# Side-chain edits in a minibinder against an FtsJ domain protein

The starting design is a helical minibinder of 93 residues with no well-defined position on its target, a ribosomal RNA methyltransferase FtsJ domain-containing protein from Actinomycetota.

Target sequence: MQLVTADLSFISITRVLPALIRACEQGGHLVLLVKPQFEAGKAEVSKGHGVITDPAIHDRVRQEVHSALIATGCDVLGWIDSPITGGDGNREFLVHATTDRPGFPA

Starting binder sequence: SYRRFFEAVLEKPKEGESAEEVAARNAEALRRVGRELGSDEERVERVARAIEKAGRKMGVEEFRFRLLAVAGYAFIRLRSDEEYLRFLERRLQ

Predicted starting complex, target first:
Amino acid sequence: MQLVTADLSFISITRVLPALIRACEQGGHLVLLVKPQFEAGKAEVSKGHGVITDPAIHDRVRQEVHSALIATGCDVLGWIDSPITGGDGNREFLVHATTDRPGFPA
Amino acid sequence: SYRRFFEAVLEKPKEGESAEEVAARNAEALRRVGRELGSDEERVERVARAIEKAGRKMGVEEFRFRLLAVAGYAFIRLRSDEEYLRFLERRLQ
């Protein structure tokens, strides 16, 4: 099984998806740590002093990352709450995606 | 590393497979990978038994969600096999 993982800070995961997908062969899996404070807008992050507590913002972040994964040709298999908060108290999420679907570029 | 264990955790349950059956497969994968890596046998066995116990206590979707969260987080964030096992031991009890 080809497996790509990522834990990024200070950059949106959606900015690096093309590179992560290129590293993942056809039939592979991606498990990515999504940090809402690095996906949300600057004003939203500043409002909470670097911590995102609003569930609506959490939902939007997950939807945006989900859509970005679909746009790169992945199938999204599920979203998982991280069992640990980040060092600043932010909730984090794991997303599980696969390149194992018809038509995915090799 | 415990990559092969996490890969086993990522496998979907078979149709009709119970939480207990999934837990047994994952516990055996942990034991096998632990042997391959030369990990502390007593700790590997404690974690394997914790996985099996969790599978007896909940349905397959809840079990799988919890195991994926713990094993995935540990795999992404922790740097050593020993840290991986200790985290699993703490979080699965």

All structures, gains, losses and neutral effects described here are computed estimates, not measurements. Each step edits the baseline, meaning the best design so far, and its edits carry forward only if it becomes the new baseline. Residues belong to the binder unless marked as the target's.

## Helix 1, its adjoining loop and the C-terminal helices

Step 1 changes E to I at position 7, L to S at 68, F to Y at 75 and F to I at 87. Modelled with the target, this variant is seemingly a weaker binder. Neither it nor the starting design docks reliably, so contacts cannot explain the difference.

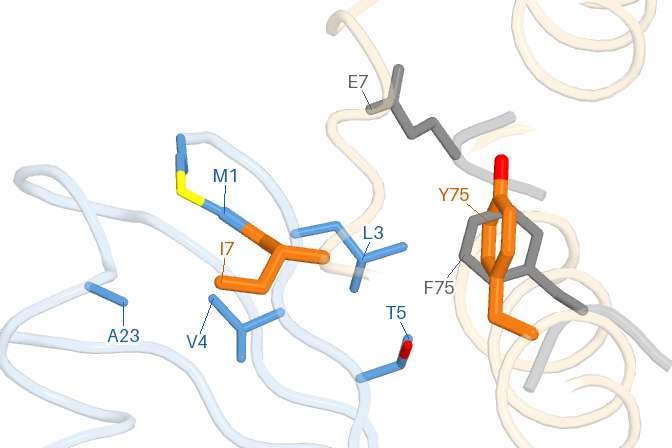
F to Y at 75 and E to I at 7, with old side chains gray, new ones orange and target residues, including M1, L3 and T5, blue. The close-ups each come from a single predicted structure, whose polar contacts are dashed; a bond that most other predictions lack is treated as absent in the text.

Step 2, E to M at position 11 and Y to F at 84, tightens the predicted hold and becomes the baseline. The binder now has a defined placement, with M11 grazing target M1 and F84 making no lasting target contact. Both edits reduce polarity, which may help at the interface edge or within the binder, but their effects cannot be separated.

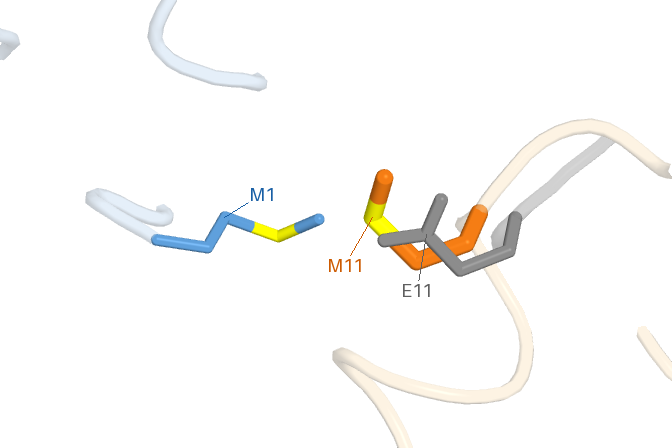
E to M at 11, beside target M1.

Step 3 pairs R to V at position 77 with R to Y at 91, and appears binding-neutral in the model. The baseline stays. R77 lies against target D7 and L33 and forms salt bridges with target D7 and E92, whereas V77 only brushes the first two. Y91, like R91, makes marginal contact. Relief of repulsion from target K35, and new packing of A69 on target I80, may offset the lost bridges.

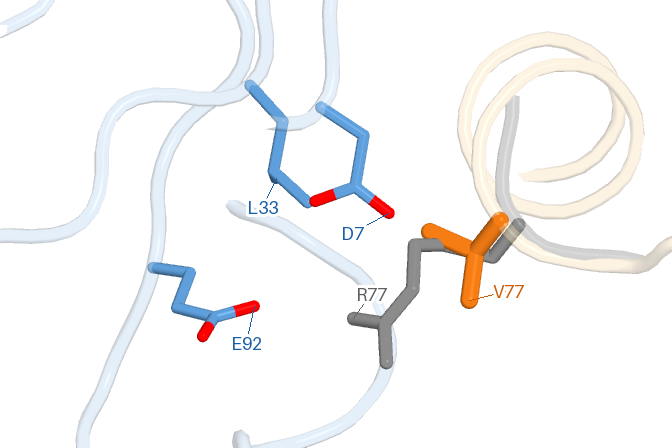
R to V at 77, with target D7, L33 and E92.

In step 4, the binder with E to N at position 7 and R to L at 91 is predicted to underperform the baseline. E7 rests on target M1 and R91 skims target I84, but the variant has no reliable placement. These modest contacts do not readily explain the loss.

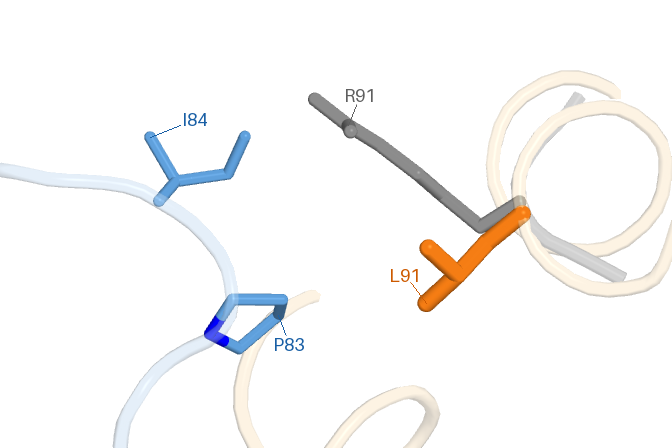
R to L at 91, overlaid on the baseline pose near target P83 and I84.

## The target's strands and flanking loops

Step 5 changes L to F at position 10, F to I at 65, L to M at 68 and A to V at 69, after which the modelled complex is less stable. In the baseline, L10 nestles among target M1, L3, V31 and H96, while F65 and L68 meet target I80. The variant's placement is uncertain, perhaps because extra bulk at 10 or 69 crowds this face.

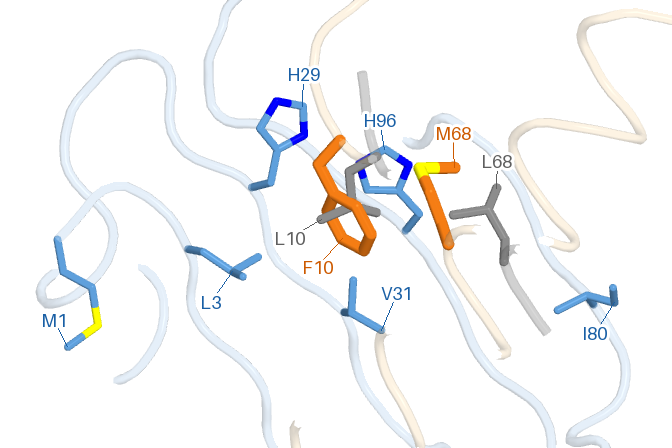
L to F at 10 and L to M at 68, with target L3, V31, I80 and H96.

After step 6, F to Q at position 75, I to K at 76 and R to H at 91, the computed interface is plausibly less stable. F75 and I76 cover target T5, with I76 also reaching target D7 and V31. No clear docking survives, possibly because burying polar Q75 and charged K76 costs more than the nearby acid repays.

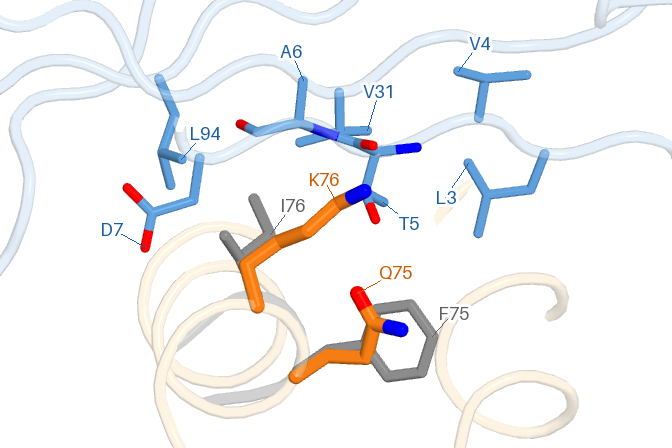
I to K at 76 and F to Q at 75, overlaid on the baseline pose near target T5, D7 and V31.

Step 7 changes M to E at position 11, V to P at 60 and R to A at 91. The modelled variant seemingly binds more weakly and lacks a settled position. M11 and R91 make only light baseline contacts. V60 has no steady target partner, but proline there could distort helix 4.

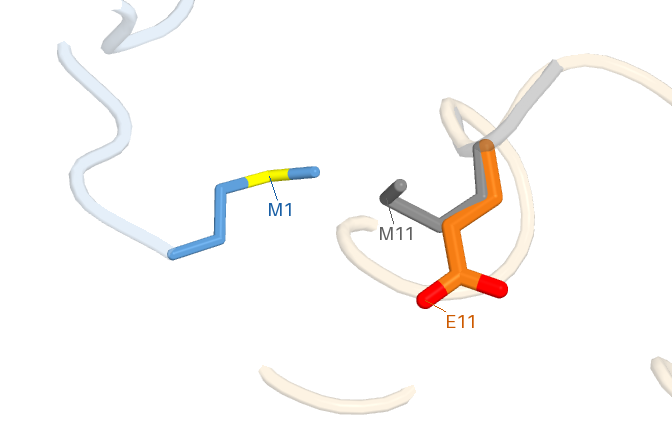
M to E at 11, overlaid on the baseline pose beside target M1.

Step 8, M to E at position 11, A to S at 24, Y to L at 73 and Q to S at 93, leaves the predicted hold looser and the placement unresolved. Of the replaced residues, only Y73 makes substantial contact, against target P83 and I84. Losing its ring may matter, as may restoring the charge at 11.

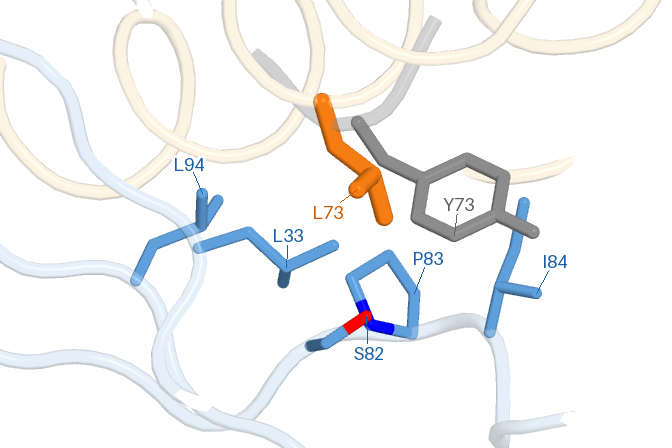
Y to L at 73, with target P83 and I84.

Step 9 combines L to V at position 10, M to V at 11 and I to Y at 76, which together appear to disfavor binding in the model. The variant cannot be placed reliably. V10 may fall short of the hydrophobic patch that L10 reaches, and Y76 may be too large for the space over target T5 and V31.

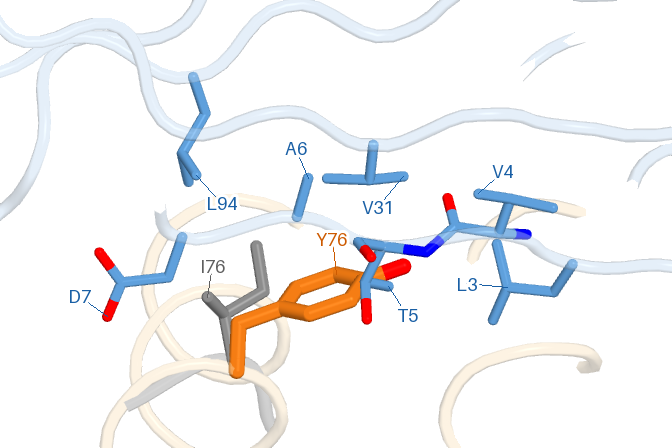
I to Y at 76, overlaid on the baseline pose near target T5, D7 and V31.

In step 10, the binder with L to T at position 10, Y to V at 73 and F to H at 75 is expected to trail the baseline. Its docking is undefined. Smaller or more polar side chains probably weaken packing at three target sites at once: L3 and V31, P83 and I84, and T5.

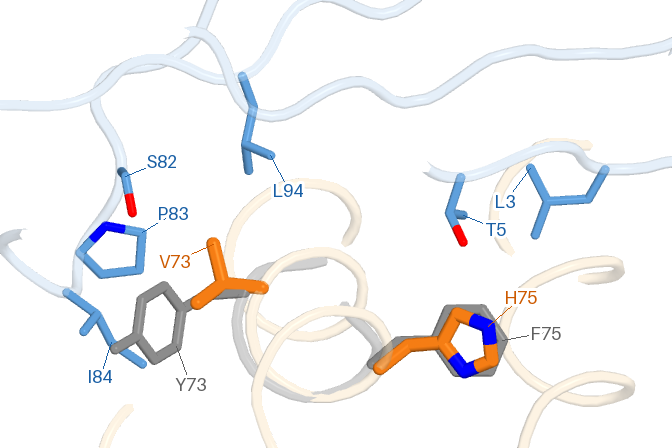
Y to V at 73 and F to H at 75, with target T5, P83 and I84.

Following step 11, A to L at position 69 and Y to F at 73, the predicted complex is less stable and has no clear arrangement. A69 sits just within reach of target I80, D81, P83 and L94, where leucine may not fit. F73 keeps the ring, but loss of the hydroxyl could also contribute.

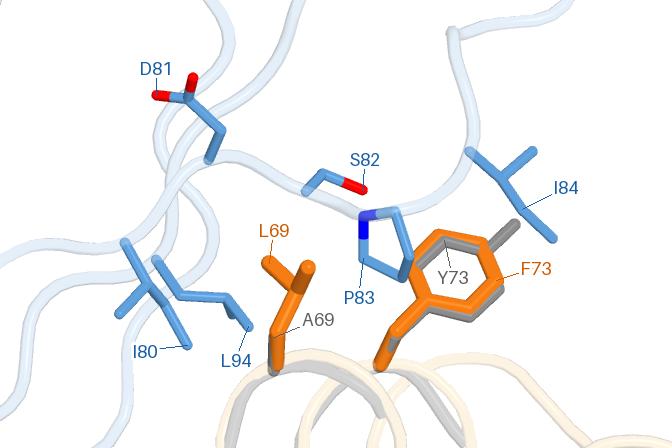
Y to F at 73 and A to L at 69, with target I80, P83, I84 and L94.

After step 12, E to L at position 7, F to L at 75, I to V at 76 and F to H at 87, the modelled interface is plausibly less stable, and its geometry is uncertain. L75 and V76 remain hydrophobic but offer less surface to target T5. H87 puts a polar ring where F87 meets nonpolar target P83 and I84. Either change could weaken packing.

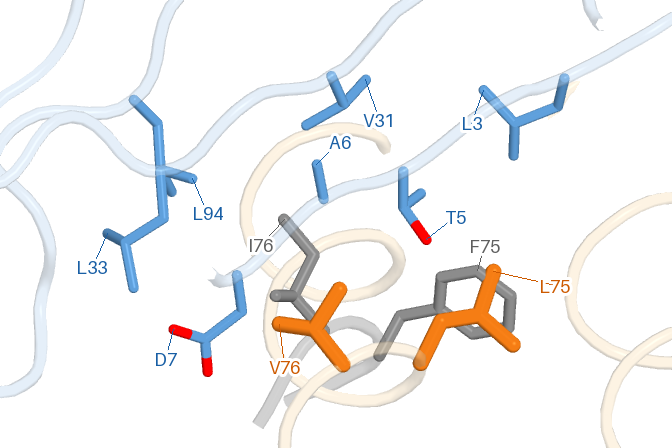
I to V at 76 and F to L at 75, with target T5, D7 and V31.

Step 13 changes F to K at position 6, L to F at 10, F to Y at 65 and R to Q at 77. In the model, the variant is seemingly a weaker binder with no dependable placement. Lysine would be a poor substitute for F6 against target L3 and V31, although crowding at 10 or loss of the R77 salt bridges may share responsibility.

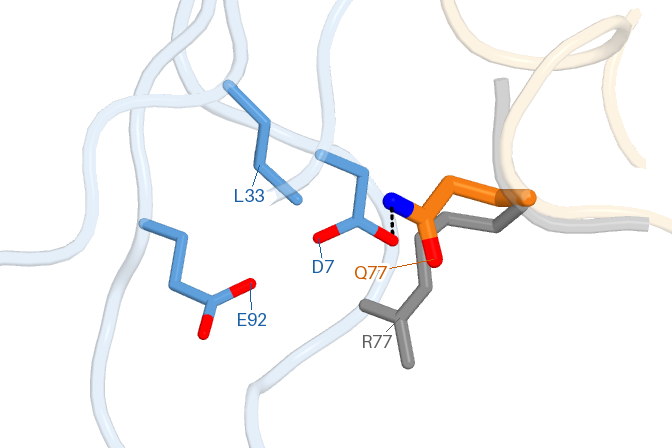
R to Q at 77, with target D7, L33 and E92.

## Helices 4 and 5 along the target surface

Step 14, A to S at position 69 and F to L at 87, loosens the predicted hold and leaves the docking unsettled. Serine brings a hydroxyl near target I80 and L94, while leucine removes a ring from target P83 and I84. Either could suit this largely nonpolar surface less well.

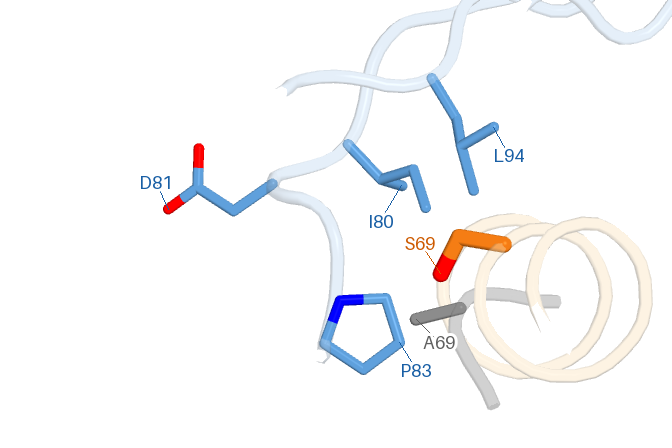
A to S at 69, with target I80, D81, P83 and L94.

Step 15 combines F to R at position 65, F to Y at 75 and R to K at 91. Together they appear to favor binding greatly in the model, and the variant becomes the baseline. K91 packs against target I84, which R91 only grazes. Y75 retains contact with target T5, while R65 largely withdraws from target I80. R3 also shifts its hydrogen bond from the backbone of target L3 to that of target M1. Closer packing at 91 may help, but no edit is isolated, and these small shifts do not fully explain so large a gain.

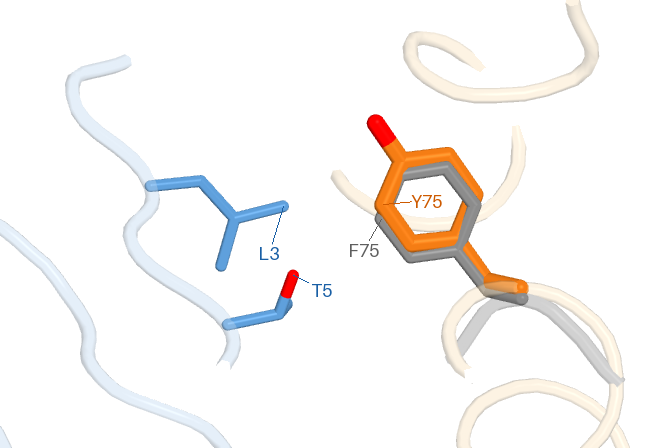
F to Y at 75, with target L3 and T5.

In step 16, the binder with Y to F at position 2, R to E at 32, R to E at 77 and L to F at 78 is predicted to outbind the baseline and replaces it. Positions 2, 32 and 78 have no steady target contact before or after. E77 gives up both salt bridges and puts a like charge beside target D7, which I76 no longer packs against. However, Y75 gains packing on target L3, and K91 gains a hydrogen bond to the backbone of target P83. These additions may outweigh the electrostatic cost, so the result does not show that E77 itself helps.

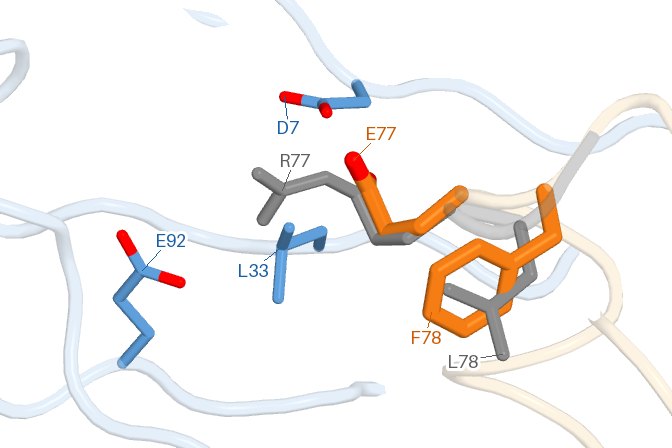
R to E at 77 and L to F at 78, with target D7, L33 and E92.

## The interface as a whole

The best design is that of step 16, carrying the edits of steps 2, 15 and 16. It has a confidently modelled interface and is predicted to bind far better than the starting design.

Final binder sequence: SFRRFFEAVLMKPKEGESAEEVAARNAEALREVGRELGSDEERVERVARAIEKAGRKMGVEEFRRRLLAVAGYAYIEFRSDEEFLRFLERKLQ

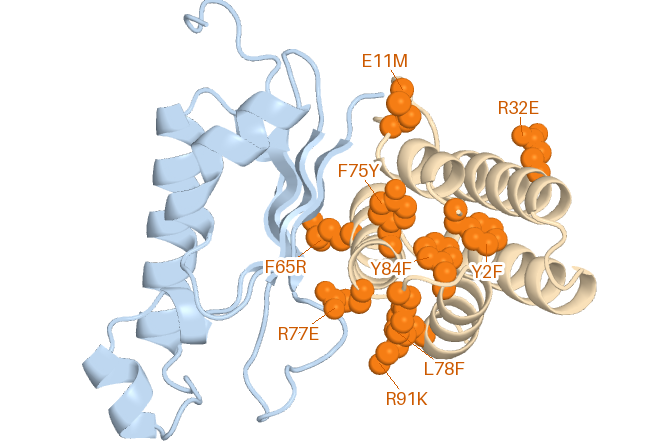
The final complex, with the target pale blue, the binder pale orange and side chains that differ from the start as orange spheres.

The predictions favor a closely fitted, mostly hydrophobic face. F6 and L10 cover target L3 and V31, while E7 and M11 lie against target M1. On helix 4, aliphatic L68 meets target I80 and H96, aromatic Y75 meets target L3 and T5, and branched I76 meets target T5 and V31. The rings of Y73 and F87 cover target P83 and I84. At the edges, the long basic side chains of R3 and K91 hydrogen-bond to the target backbone. Salt bridges at 77 and a ring at 65 appear dispensable.

The predictions disfavor charge at 6 or 76, resizing L10 or I76, enlarging A69, and small or strongly polar replacements for the rings at 73, 75 and 87. Because every step combines edits, these preferences are inferences from groups of changes.